# Shaping a nanobody against a DUF4160 protein

The target, a DUF4160 domain-containing protein from Bacteroidota: MPTILIINGYRFYFYSADKNEPAHVHVEKGNGDAKIWLEPIIKPKYFNNYKAKEKKEIVEIVSKNYQLLIDKWYEFFRK

The starting nanobody: QVQLQESGGGLVQAGGSLRLSCAASGNIDLLLQMGWYRQAPGKEREFVAAINTGGGTVYADSVKGRFTISRDNAKNTVYLQMNSLKPEDTAVYYCASAAGLYWGQGTQVTVSS

Computed backbone of the complex, before any changes:
Amino acid sequence: MPTILIINGYRFYFYSADKNEPAHVHVEKGNGDAKIWLEPIIKPKYFNNYKAKEKKEIVEIVSKNYQLLIDKWYEFFRK
Amino acid sequence: QVQLQESGGGLVQAGGSLRLSCAASGNIDLLLQMGWYRQAPGKEREFVAAINTGGGTVYADSVKGRFTISRDNAKNTVYLQMNSLKPEDTAVYYCASAAGLYWGQGTQVTVSS
């Protein structure tokens, strides 16, 4: 489960139990966690234990770092 | 922060066409993925189409084959060409960025039968 980014205490990492899942990133900070789809568009799948401000921060970080996250996903999960 | 300004909405008969435009400005990192959402009266906002800076596109099933999203990166402008319009396409159309985190004030599209 490689860590791709740490920003504002949020750890962004890859984990996939299914080889065929669309590109996505997992997020962790404190007791909170999230899964954000990267393809076909950025779309939160879930947020657990985050407040509205934290959800906004997470989406902004993913949007600003989209190309890095996508490039690293395909690098890591080479098919 | 971003600013998004939609234009091109209006009244059109079923089977007709309209082209929406969205002029965007602000933090470029928040404009890498842009798209369109729509909201009909009494319904939740729904996804219509999105485009990234590399030209990759995605469409909702209800509009595939009829709507085309495009962008002009030099002008920071995104377009939605809507063909074969149906009364069901009647809604306020919102330009959006950053997965719907930022959106404009919307433009009304009304399709009469």

The target site combines a loop (P40, I41 and I42), the adjoining strand residue K43, and a helical stretch carrying K56, V59, E60, S63, K64 and Y66. It therefore offers both hydrophobic and charged side chains. Numbering runs sequentially along each chain and follows no antibody scheme. Every structure and binding effect described here is computed rather than measured.

## The binder's three CDRs

The first variant carries L30Y in CDR1, and it is predicted to bind worse than the starting design. Neither nanobody can be placed reliably on the target, so contacts cannot explain the difference. Leucine stays.

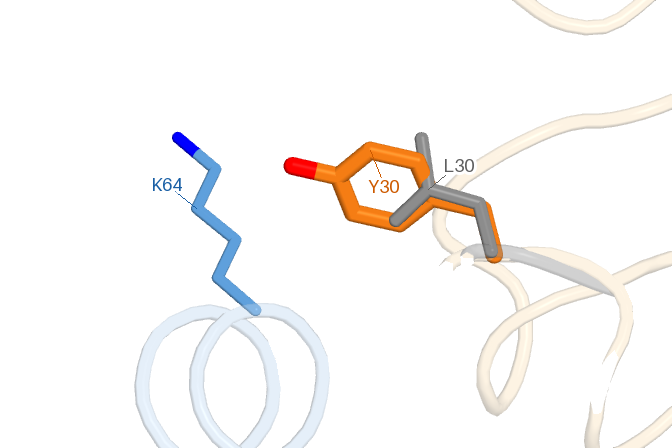
L30Y near target K64, with the old binder laid onto the new pose, the old side chain in gray, the new one in orange and the target residue in blue. In every panel, a dashed line is a polar contact in that particular model; the text follows the consensus of the predictions, so the two can differ.

L101Y, in CDR3, leaves predicted binding about where it started. The binding orientation remains uncertain with either side chain, and the mutation is not kept.

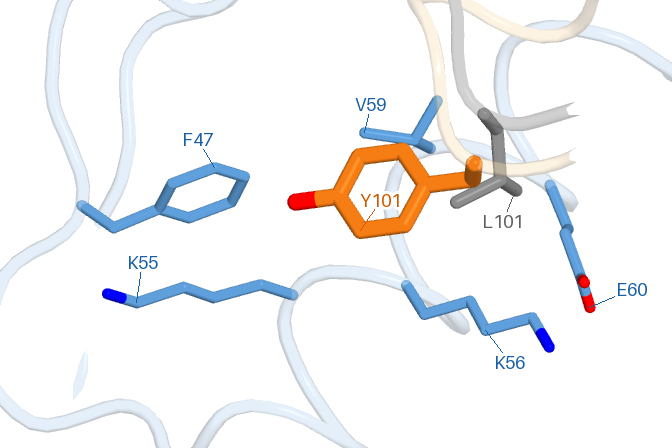
L101Y with target residues F47, K55, K56, V59 and E60.

In CDR2, A50Y has an essentially neutral predicted effect. The model still finds no convincing arrangement for the complex, so this says little about whether a large ring would fit in a formed interface. The starting sequence remains the best design so far.

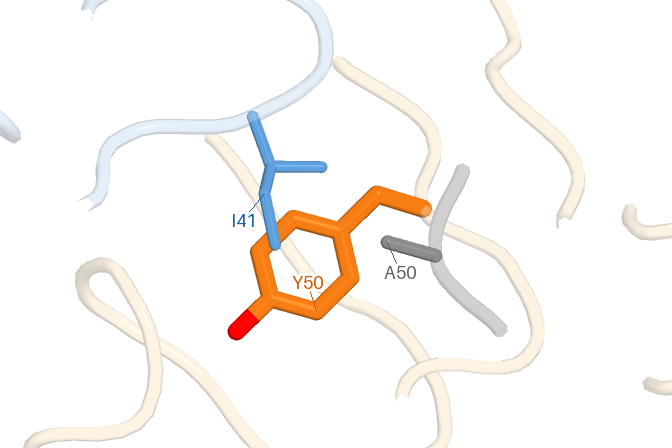
A50Y with target residue I41.

V58D, also in CDR2, is predicted to strengthen binding greatly. The complex, unresolved with valine, now takes a definite shape in which the aspartate rests against target I41 and forms a salt bridge with target K43. Pairing a carboxylate with that lysine plausibly favors one orientation over the alternatives. This variant becomes the best design so far.

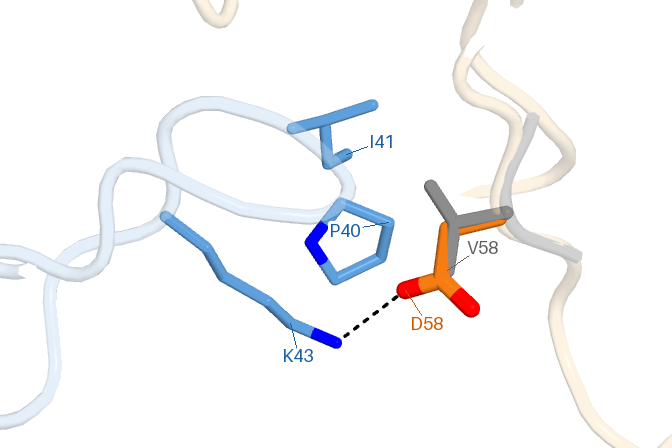
V58D with target residues P40, I41 and K43, with the old binder laid onto the new pose.

## Along the target loop

With D58 in place, the next variant adds Q33I in CDR1, and the modelled interaction gets much weaker. The glutamine lies against target I41 and I42 and makes a hydrogen bond to the backbone of I42. With isoleucine, the nanobody no longer has a dependable placement. Isoleucine might seem a natural partner for these hydrophobic residues, but its side chain cannot make that hydrogen bond, which probably contributes to the loss. Q33 is retained.

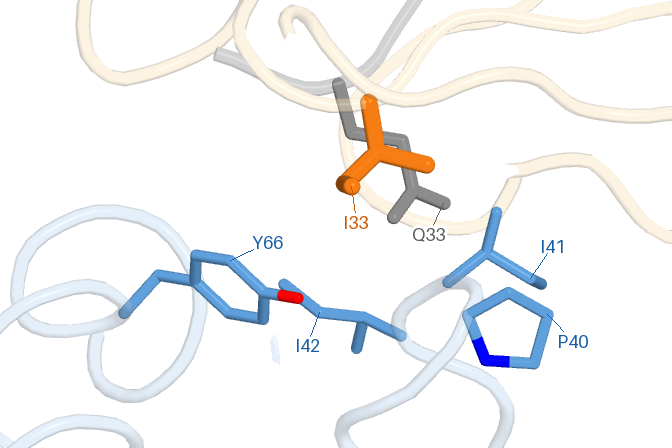
Q33I with target residues P40, I41, I42 and Y66.

For N52V in CDR2, the predicted effect is positive. The asparagine makes a hydrogen bond to the backbone of target P40, whereas valine gives this up and nestles against target I41 and Y66. Elsewhere, binder L32 gains contact with target Y66, and binder D58 with target P40. Better hydrophobic packing seems to outweigh the lost bond, so backbone hydrogen bonds need judging individually. N52V joins V58D in the best design so far.

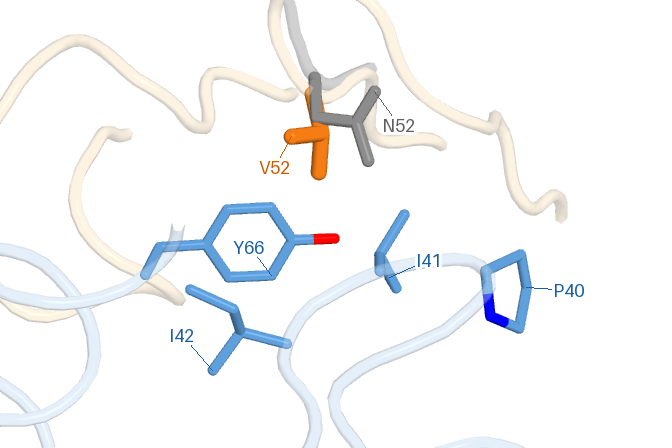
N52V with target residues P40, I41, I42 and Y66.

## CDR1 at the helix and CDR2 beside target P40

D29W in CDR1 makes little difference to predicted binding. Aspartate and tryptophan both lean on target K64, while binder A99 loses its contact with target I42 in the variant. The large ring finds no new partner, and it is not carried forward.

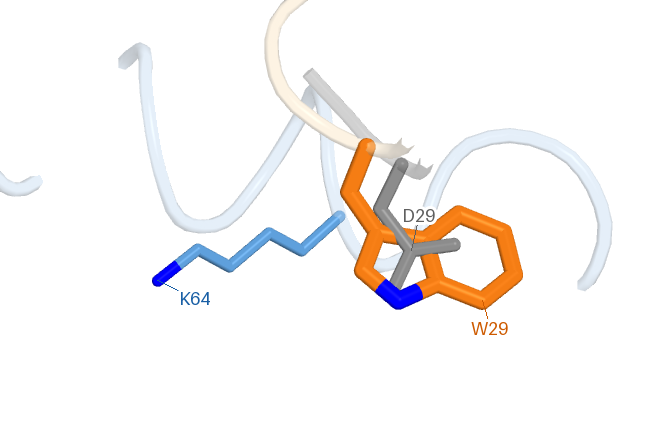
D29W with target residue K64.

The CDR2 mutation G56W is predicted to weaken binding. Glycine only grazes target P40 and I41. Tryptophan makes fuller contact with P40, but binder L32 comes away from target Y66. A bulky group here may disturb the fit elsewhere, and glycine stays.

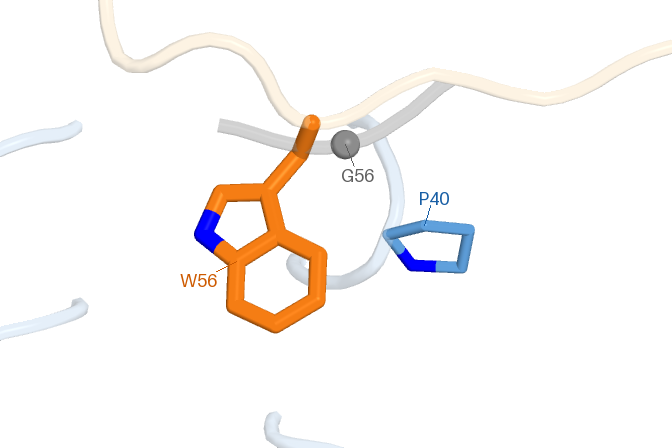
G56W with target residue P40.

Back in CDR1, the L30S variant is predicted to bind worse than the best design so far. Leucine sits against target E60 and K64, whereas serine merely brushes E60, and the contact between binder A99 and target I42 disappears. Glutamate and lysine have hydrocarbon stems beneath their charged tips, and serine is probably too short and polar to cover them as leucine does. L30 is kept.

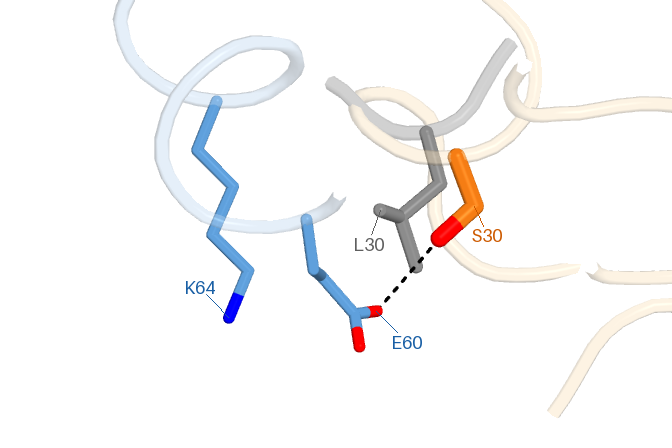
L30S with target residues E60 and K64.

G56M places a flexible side chain in CDR2, and its predicted effect is negative. Methionine reaches target E39 and P40, where glycine has only glancing contact with the loop, so the contacts alone do not explain the decline. Since tryptophan also fares worse, this position may need glycine's small size or its freedom to adopt unusual backbone angles. The mutation is dropped.

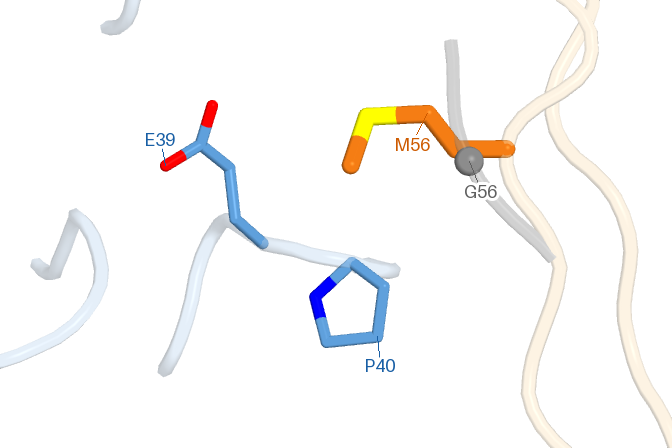
G56M with target residues E39 and P40.

With D29L in CDR1, the modelled interaction gets stronger. Leucine lies against target K64 just as aspartate does, so no change of partner accounts for the gain. One possibility is that a medium-sized aliphatic group suits the lysine's stem. Simply removing the charge or adding hydrophobic surface seems insufficient, because tryptophan does both without benefit. The best design so far now carries D29L, N52V and V58D.

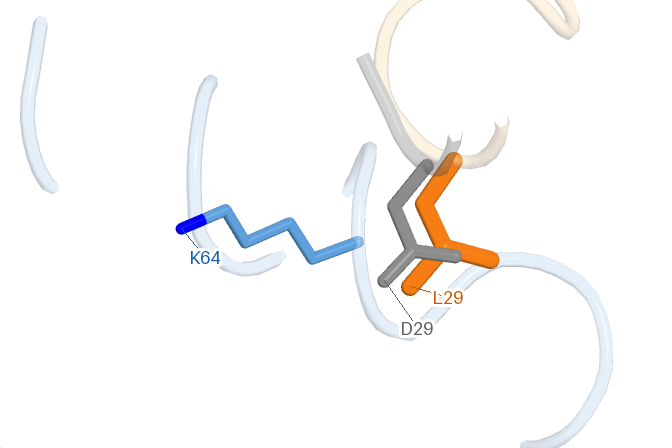
D29L with target residue K64.

## Around the target's charged side chains

Y102R, in CDR3, is predicted to weaken binding. Tyrosine forms a hydrogen bond with target E60, and arginine replaces it with a salt bridge to the same residue. An ion pair is not automatically an improvement: charged groups must shed water to meet, and a long side chain loses mobility when pinned down. Those costs may exceed the reward here, and Y102 stays.

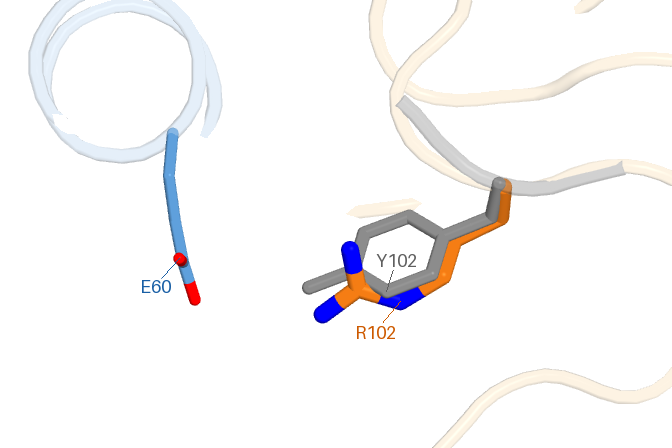
Y102R with target residue E60.

Changing CDR2 by D58Y gives a variant that is predicted to bind far worse. Tyrosine still touches target P40 and I41, but the salt bridge to target K43 is gone. Binder V52 also separates from target I41 and Y66, and binder L32 from Y66. Together with the poor showing of the original valine, this suggests that the charge pair helps hold the neighboring hydrophobic contacts in register. Aspartate is retained.

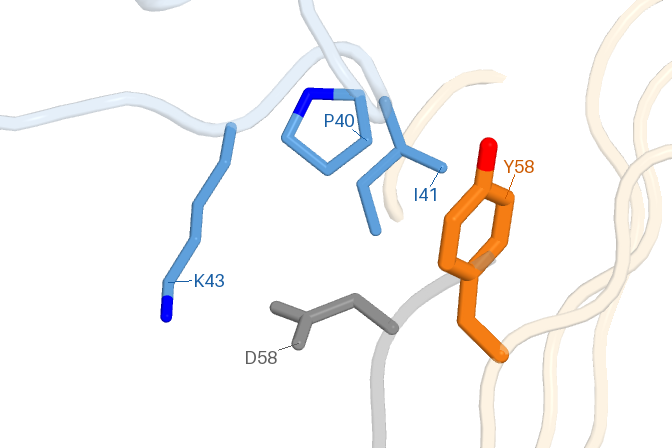
D58Y with target residues P40, I41 and K43.

The predicted effect of N27I, in CDR1, is strongly negative. Asparagine makes only faint contact with target K64, and isoleucine has no consistent partner on the target. So small a change in contacts does not explain so large an effect. The asparagine might support the shape of CDR1, though that is conjecture. N27 remains.

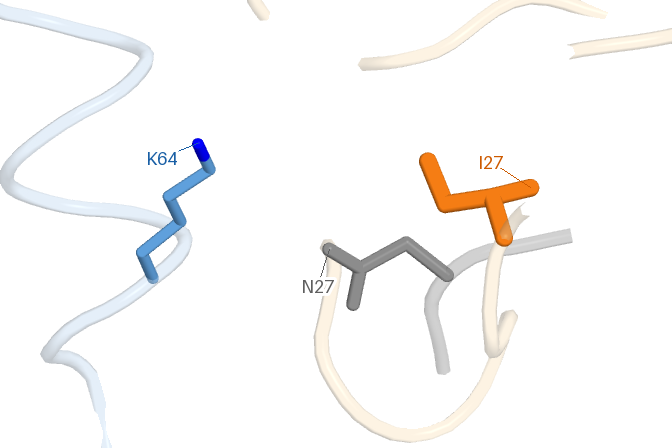
N27I with target residue K64.

## Facing target I41 and I42

A50L in CDR2 is predicted to weaken binding sharply. Alanine's methyl group meets target I41, and with leucine the model can no longer place the nanobody with confidence. The likely reading is that there is little spare room here. The neutral result for the even larger A50Y is compatible with this, since that mutation is made in a design with no settled interface to disrupt. Alanine is kept.

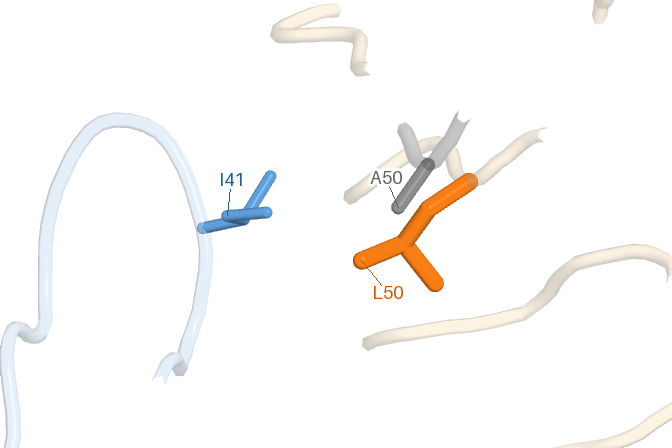
A50L with target residue I41.

With A99Y in CDR3, the modelled interaction becomes much weaker. Alanine tucks against target I42, while tyrosine contacts target K43 and P44 instead. The ring probably cannot fit where the methyl group sits, and its new contacts do not appear to compensate. The mutation is set aside.

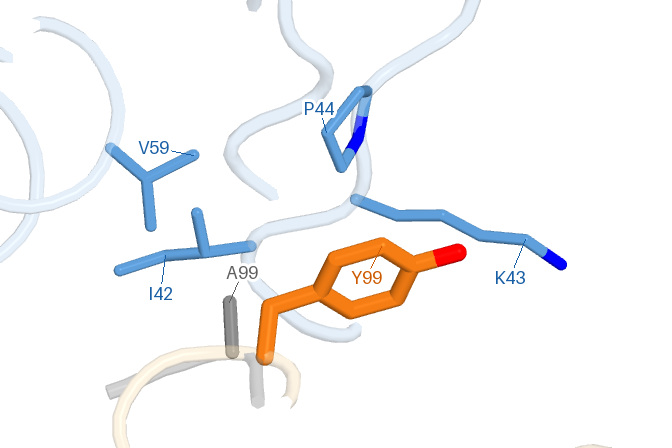
A99Y with target residues I42, K43, P44 and V59.

## The whole interface

The best design overall combines D29L, N52V and V58D: QVQLQESGGGLVQAGGSLRLSCAASGNILLLLQMGWYRQAPGKEREFVAAIVTGGGTDYADSVKGRFTISRDNAKNTVYLQMNSLKPEDTAVYYCASAAGLYWGQGTQVTVSS

It is predicted to bind far better than the starting nanobody, with moderate confidence in the modelled interface.

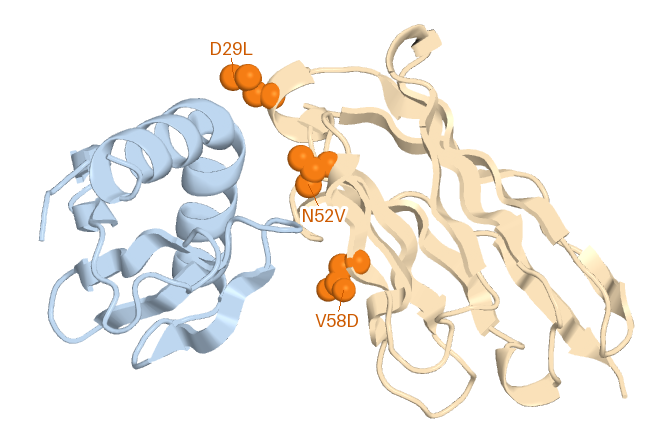
The whole final complex, with the target in pale blue, the binder in pale orange and the side chains changed by D29L, N52V and V58D as orange spheres.

The predictions favor a binder that surrounds target I41 and I42 with closely fitting side chains and secures them with specific polar bonds. On the binder, that means aspartate at 58 to pair with target K43, glutamine at 33 to reach the backbone of target I42, and a compact hydrophobic residue such as valine at 52, against target I41 and Y66. Small alanines suit binder positions 50 and 99. The binder's framework residue F47 also meets target I41, and binder L32 meets target Y66, although neither is tested by mutation.

Along the helix, the predictions favor leucines at binder positions 29 and 30 against target K64, and tyrosine at 102 for a hydrogen bond to target E60. Binder L101 covers target K56, V59 and E60, but its preferences in the formed interface are untested.

The changes to avoid in the binder, as modelled, are added bulk at 50, 56 or 99, loss of the polar groups at 33 or 58, serine or tyrosine at 30, isoleucine at 27 and arginine at 102. A new contact or charge pair is not enough in itself: the predictions favor side chains that fit the available space and preserve the interactions around them.